Designing an antibody Fv against a bacterial HicB-like antitoxin

The target is a bacterial protein containing a HicB-like antitoxin domain, and the sequence used may cover only one domain. Its site spans a helical surface, neighbouring strands and loops.

Target sequence: MMNSRHLQYNVIFRPEPEGGFTALVPSLAGCISFGKDLSKAKEMIIDAIQGYLASLQKHGEPIPSDDENFVSSISIPKSLKAHYA

Starting Fv: VH: DVQLQESGPSLVKPSQTLSLTCSVTGDSITRGYWSWIRKFPGNRLEYMGYVDSSGDAYYNPSLKSRISITRDTSKNQYYLDLNSVTTEDTATYYCANQHFDYWGQGTLVTVSA VL: DIVLTQSPATLSVTPGNSVSLSCRASQSVDKYLHWYQQKSHESPRLLIKYASTLESGIPSRFSGSGSGTDFTLSINSVETEDFGMYFCQQLYRRPLTFGGGTKLEIK

The predicted pose of the binder on its target:
């Protein structure tokens, strides 16, 4: 079903020790960008996604999307001695 | 059909600035990342840096702020300046697009007194 | 910096035989690894992108595998035009880095 004419992609933003962020799209193998701050990293990954999708379309490859996916964080206690049991 | 071509001097004296141009046809340098890479004698490749779609640059820390990468969008060209060169900067210099599927032909720059 | 170690440094092969070239990363680069061929007096030619995806126009005798830290480029039935240098490159973390190369030569 075509929904809102948007494709959804989950992006991981990785802070770098030297400052700035690397942005990665796990569902698009090799789609990666960098920005000096979060706003720039978001801008750059949007551009990279668009180029990636254009390449897939040009070569007749399937267009993946994260429309059916959701992301959550799950906390796991640290294993510190026998206290967590 | 993307093509990149390096141009600039083939001989540079020590302490001078090495300046190269990459001319791009078939794509706009206002999109993606545009890189400089060099290959030393002995087949070692070094990634030097890039200019991005908004004109911001990234430089390999190994070049100790001697490097500048700039662009001119009206000419669809981007540039490498490497300051204070030594004989250790003798290499073949390449420009390449974001995906590294298109490279220039390469230009050998010799740094010699 | 992520160090990429390629082995062997030189590989001698008779045309028609198959070979495998190794690239090992000092830390995980996931699948963000490219393979290049470079013949004398030419620029690098992208063969395999993102560890295992064959670049358009590259013969199917080339293939790539691996993820994380250990990567392999395989050439089935080496042809005479395949001799030259082969490089791996990681694109996971800046600065981007290349391996030291493997020379593929005729036995």
């Amino acid at each position: 079903m075509m929904n809102s004419r948007h494709l959804q992609y989950n992006v991981i933003f990785r802070p770098e020790p030297e400052g700035g962020f690397t942005a990665l799209v796990p569902s698009l193998a090799g789609c990666i960008s960098f920005g000096k701050d979060l706003s720039k990293a978001k801008e750059m990954i949007i551009d990279a996604i668009q180029g990636y999708l254009a390449s897939l379309q040009k070569h007749g490859e399937p267009i993946p999307s994260d429309d059916e996916n959701f992301v959550s964080s799950i906390s796991i206690p640290k294993s510190l001695k026998a206290h967590y049991a | 059909d993307v093509q990149l071509q390096e141009s600039g001097p083939s001989l540079v004296k020590p302490s001078q600035t090495l300046s190269l141009t990459c001319s791009v046809t078939g794509d706009s340098i206002t999109r993606g990342y545009w890189s400089w890479i060099r290959k030393f004698p002995g087949n070692r490749l070094e990634y030097m840096g890039y200019v991005d779609s908004s004109g911001d640059a990234y430089y390999n820390p190994s070049l100790k702020s001697r490097i500048s990468i700039t662009r001119d969008t009206s000419k669809n060209q981007y540039y490498l300046d490497l300051n204070s060169v030594t004989t250790e900067d003798t290499a073949t210099y390449y420009c390449a697009n974001q995906h590294f599927d298109y490279w220039g032909q390469g230009t050998l720059v010799t740094v010699s007194a | 910096d992520i160090v990429l170690t390629q082995s062997p440094a030189t590989l001698s092969v008779t045309p028609g035989n198959s070979v495998s070239l190794s690239c090992r990363a000092s830390q995980s680069v996931d699948k963000y690894l490219h393979w290049y061929q470079q013949k004398s007096h030419e620029s690098p030619r992208l063969l395999i992108k993102y560890a295992s995806t064959l670049e358009s126009g590259i013969p199917s005798r080339f293939s790539g595998s691996g993820s994380g830290t250990d990567f392999t480029l395989s050439i089935n039935s080496v042809e005479t035009e395949d001799f030259g240098m082969y490089f791996c490159q990681q694109l996971y973390r800046r600065p981007l880095t290349f391996g030291g190369g493997t020379k593929l030569e005729i036995k």

Every structure here, and every gain, loss or tie in binding, is a computational estimate rather than a measurement. Binder residues are marked HC (heavy chain) or LC (light chain), and unmarked residues belong to the target. Numbering is sequential along each chain, not by an antibody scheme. Each round makes replacements in the working design, the best one so far.

Let's talk first about HC D52S with LC Y50R, which is predicted to hurt binding. In the starting Fv, HC D52 forms a salt bridge with K40, and LC Y50 rests against the loop at A29 and G30. Serine gives up the negative charge, while arginine brings a positive one to a small, uncharged patch. Either could matter, but the variant cannot be placed reliably on the target. The starting Fv stays.

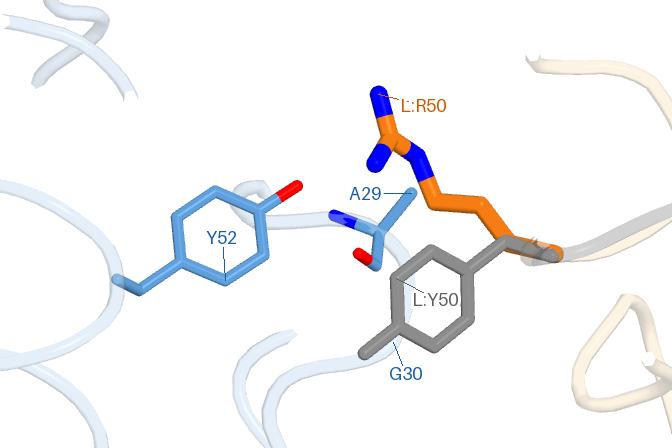
LC Y50R, laid onto the earlier design's pose near A29, G30 and Y52, with the old side chain gray, the new one orange and target residues blue. Throughout, dashed lines are the polar contacts of just the one model drawn; the text goes by what most predictions agree on, which may be fewer bonds.

Assessed with HC R31Y and LC R94P, the binder is expected to underperform the working design. HC R31 only grazes D47, whereas LC R94 lies against the F34 ring. Proline may remove that packing and constrain CDR-L3, though there is no dependable model of the complex to check. Neither replacement is kept.

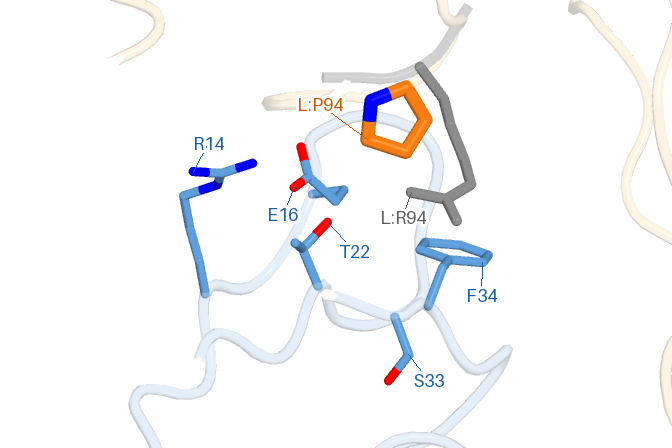
LC R94P with target R14, E16, T22, S33 and F34.

HC Y33M with LC Y50H probably improves binding, by a large computed margin. HC Y33 touches M44 and hydrogen bonds to the F34 backbone, while methionine packs against F34 instead. LC H50 keeps the contact with A29 and G30, and its smaller ring adds a hydrogen bond to the G30 backbone. Elsewhere, HC D1 pairs with K58, HC S53 bonds to D47 and HC Q98 to the I32 backbone, although LC Y92 leaves L24. The credit cannot be divided, and both replacements enter the working design.

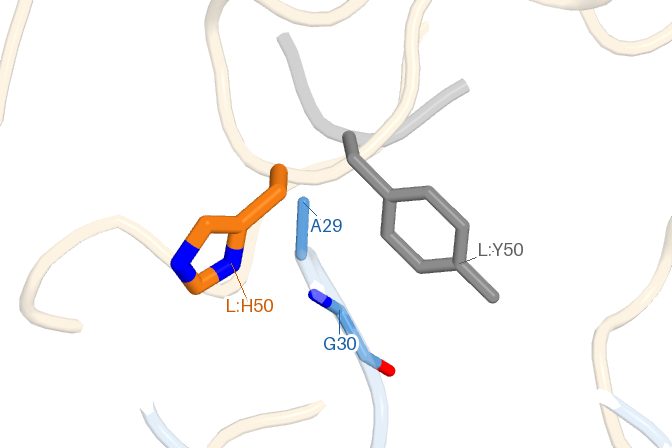
LC Y50H beside target A29 and G30.

According to the prediction, the HC Q98K variant binds far worse than the working design. The CDR-H3 glutamine bonds to the I32 backbone and touches A48, but lysine finds no lasting partner. HC M33, HC S53 and HC H99 also lose contact with F34, D47 and C31, respectively. A charge seems poorly accommodated here, and glutamine stays.

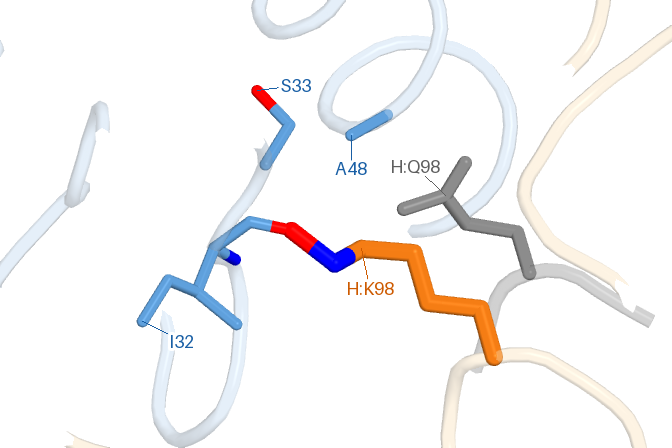
HC Q98K with target I32, S33 and A48.

If HC M33V with LC R94W is tested, it is predicted to come out far behind the working design. Both original side chains are long and flexible and lean on F34. Valine may be too short or tryptophan too bulky, but the variant's position is too uncertain to tell. Both are dropped.

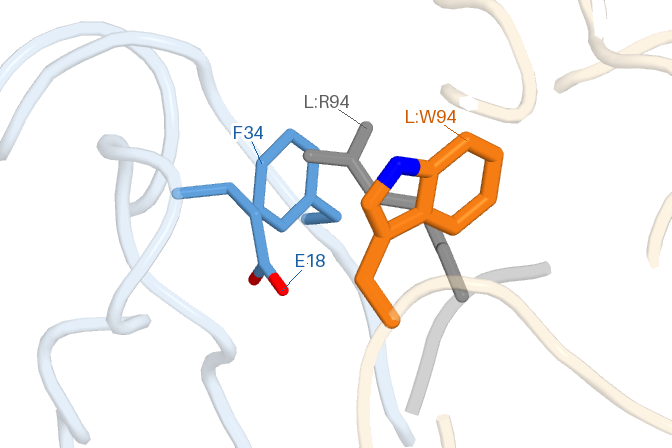
LC R94W near target E18 and F34.

Next comes HC H99W, which is predicted to help binding. Histidine sits against C31, A48 and Y52 and hydrogen bonds to the A48 backbone. Tryptophan keeps the packing without that bond, and the links from HC D1 to K58, HC S53 to D47 and HC Q98 to I32 also go. The larger ring presumably covers this mostly nonpolar patch well enough to outweigh those losses. It joins the working design.

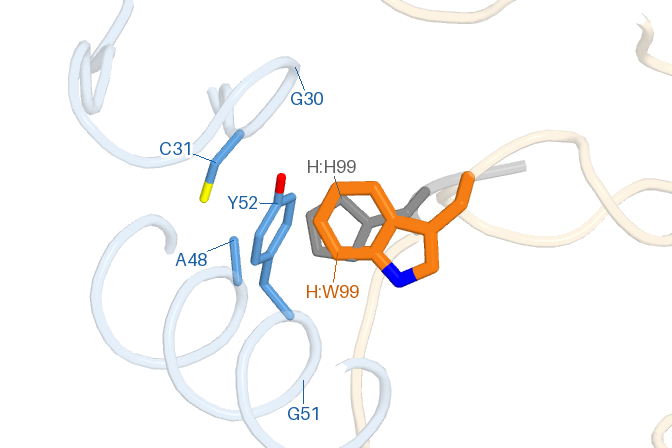
HC H99W among target G30, C31, A48, G51 and Y52.

With HC S54L and LC Y92V, the modelled binder greatly underperforms the working design. Leucine trades the serine's hydrogen bond to K40 for packing along K40, E43 and M44. LC Y92, by now back against L24, also lies along R14 and bonds to it. Valine retains only the backbone bond and touches I32 instead. The HC D52 salt bridge and the HC W99 contact with C31 disappear, and LC H50 shifts its bond from G30 to A29. Either replacement could be responsible, and neither is kept.

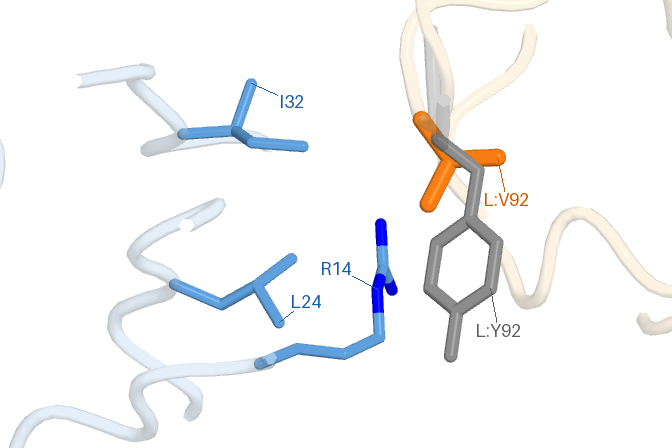
LC Y92V with target R14, L24 and I32.

HC G32Y probably makes little difference to predicted binding. The backbone hydrogen bond to D47 survives, and the new ring lies over D47 and G51. HC R31 gains links to D47 and Q50, and HC Q98 regains its bond to I32. These added contacts do not explain the tie. Glycine stays.

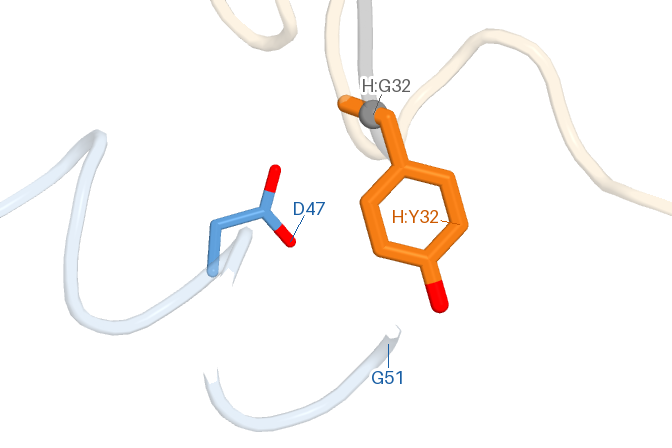
HC G32Y beside target D47 and G51.

The prediction has the HC D52P variant binding worse than the working design. Proline preserves the packing against M44 but cannot form the salt bridge with K40, and HC S54 and HC D56 lose their polar links to that lysine too. This suggests that the aspartate, which is retained, organises CDR-H2 around K40.

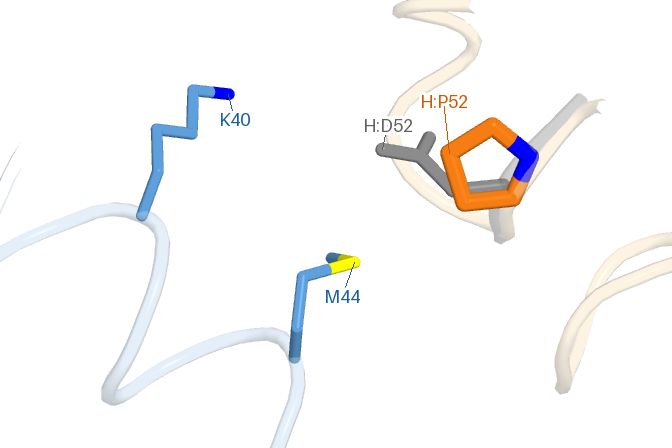
HC D52P with target K40 and M44.

If tested, HC S53H with LC Y32S is expected to finish far behind the working design. Histidine reaches further than HC S53, bonding to E43 and packing along E43, M44 and D47. On the other chain, serine loses the tyrosine's hold on L24, G30 and I32, and LC H50 loses its bond to G30. The light-chain losses plausibly outweigh the gains on the helix, and the pair is discarded.

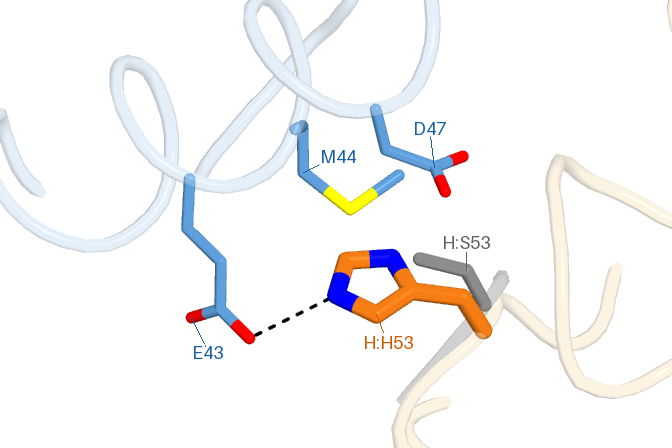
HC S53H with target E43, M44 and D47.

Consider HC S53L with HC S54G, which leaves predicted binding about the same. Leucine turns a glancing contact into packing against E43, M44 and D47, while glycine gives up the hydrogen bond to K40. HC R31 also engages D47 and Q50. Gains and losses may cancel, and the working design is unchanged.

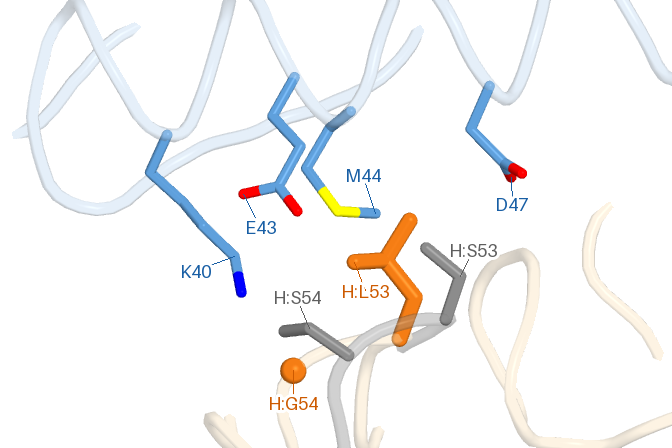
HC S53L and HC S54G near target K40, E43, M44 and D47.

Assessed with HC Y50N and HC D52W, the binder falls far short of the working design in the calculation. HC Y50 only brushes F34, but HC D52 holds K40 and M44. No trustworthy bound structure emerges, though harm from losing the acid would fit the earlier serine and proline variants. Neither replacement goes forward.

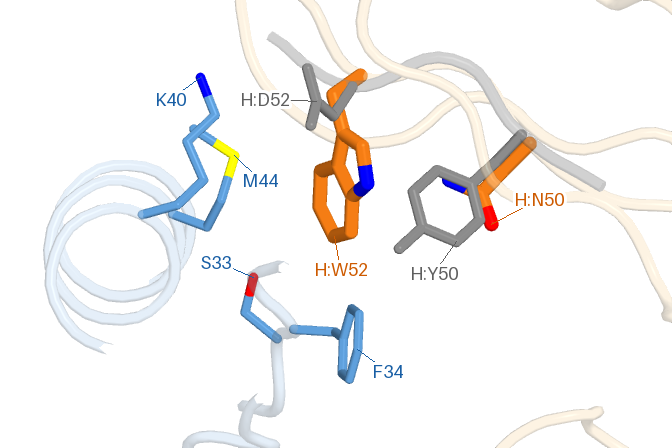
HC D52W and HC Y50N with target S33, F34, K40 and M44.

HC S53Y with LC Y32R probably impairs binding, and the computed loss is large. HC S53 scarcely reaches M44 and D47, whereas LC Y32 covers L24, G30 and I32, a nonpolar surface that may suit arginine poorly. The variant has no reliable binding arrangement to confirm this, and it is set aside.

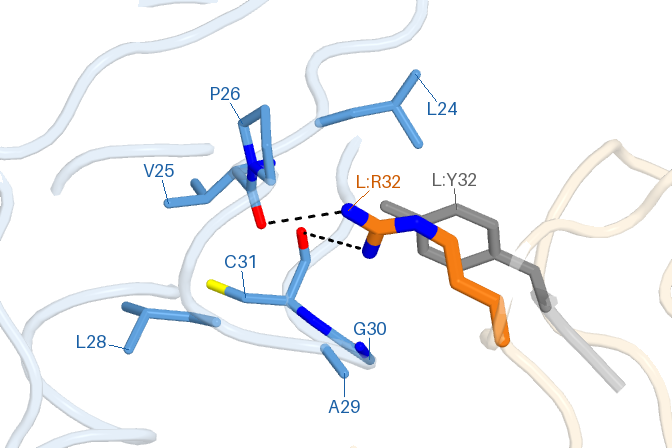
LC Y32R near target L24, P26, A29, G30 and C31.

According to the prediction, the variant with HC D56E and LC Y32W binds worse than the working design. Glutamate keeps the salt bridge to K40 and also reaches K36. Tryptophan stays on L24 and G30 but leaves I32 for V25, P26 and C31. LC T53 and LC L91 gain some packing, while LC H50 loses its hold on G30. The larger ring may crowd that histidine, though its effect is not isolated. Both are dropped.

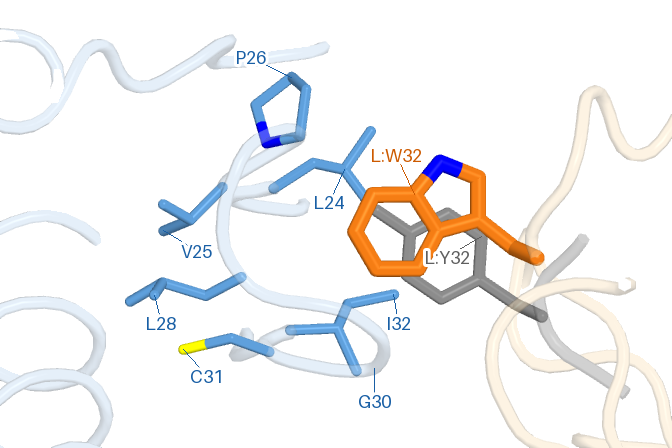
LC Y32W with target L24, V25, P26, G30, C31 and I32.

Tested alone, LC R94S should come out far behind the working design, by the computed estimate. Serine loses the arginine's packing against F34, and a new contact between HC Y58 and that ring does not compensate. Arginine's long chain and flat guanidinium group likely suit the aromatic surface, which also fits the proline and tryptophan rounds. Arginine stays.

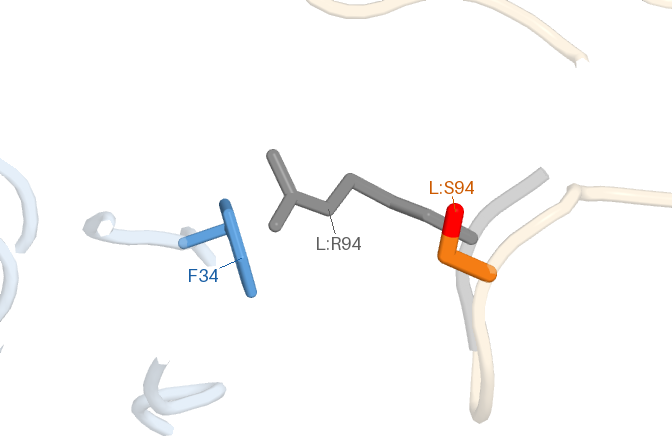
LC R94S beside target F34.

Let's turn to LC L91F with LC Y92W, which is predicted to help binding. Leucine hardly reaches I32 and F34, whereas phenylalanine settles against G30 and I32. Tryptophan gives up the tyrosine's side-chain hydrogen bond to R14 but keeps the backbone bond and the packing against R14 and L24. Fuller aromatic coverage may explain the gain, and the two enter the working design together.

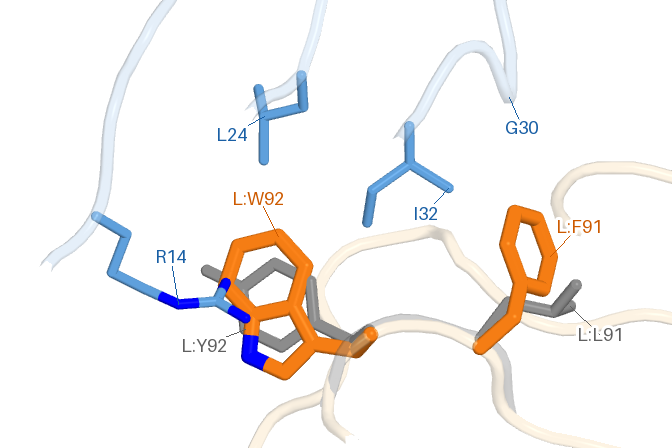
LC Y92W and LC L91F with target R14, L24, G30 and I32.

With LC W92Q, the binder is predicted to underperform the working design. Glutamine keeps the backbone bond to R14 but loses the packing against R14 and L24, and LC H50 moves its bond from G30 to A29. As in the valine variant, the backbone bond seems insufficient without a ring. Tryptophan stays.

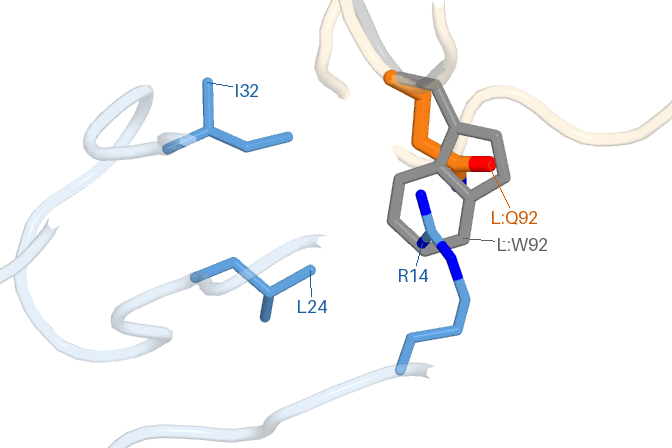
LC W92Q with target R14, L24 and I32.

The best design overall carries HC Y33M, HC H99W, LC Y50H, LC L91F and LC Y92W. It is predicted to bind far better than the starting Fv, and its interface is modelled with confidence.

Final Fv: VH: DVQLQESGPSLVKPSQTLSLTCSVTGDSITRGMWSWIRKFPGNRLEYMGYVDSSGDAYYNPSLKSRISITRDTSKNQYYLDLNSVTTEDTATYYCANQWFDYWGQGTLVTVSA VL: DIVLTQSPATLSVTPGNSVSLSCRASQSVDKYLHWYQQKSHESPRLLIKHASTLESGIPSRFSGSGSGTDFTLSINSVETEDFGMYFCQQFWRRPLTFGGGTKLEIK

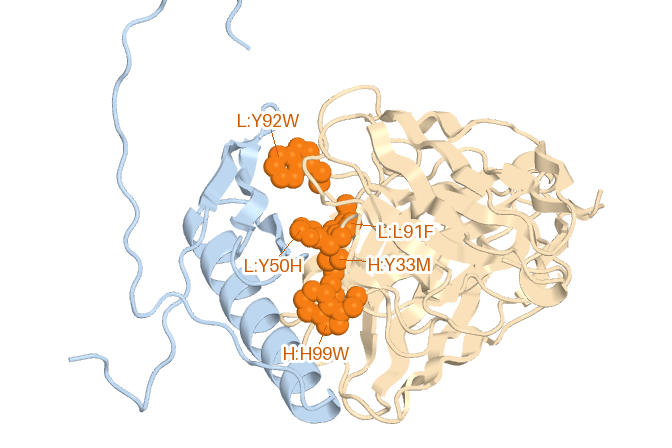
The final complex, with the target pale blue, the binder pale orange and side chains that differ from the start as orange spheres.

Against this target, the predictions favor aromatic side chains on the nonpolar patches: HC W99 on C31, A48 and Y52, and LC Y32, LC F91 and LC W92 across L24, G30, I32 and the stem of R14. They favor arginine at LC 94 against F34, and a polar cluster of HC D52, HC S54 and HC D56 around K40. LC H50, bonded to the G30 backbone, is favored as a pair with HC M33. The salt bridge from LC R93 to E16 and the backbone bond from HC G32 to D47 are present in both the starting and final designs.

The clearest things to avoid, in these predictions, are lysine at HC 98, proline at HC 52, serine at LC 94 and glutamine at LC 92. Replacing LC Y32 also fares poorly each time, though always alongside another change. Extra packing on the helix from HC 32, HC 53 or HC 54 brings no net predicted gain in the variants tried.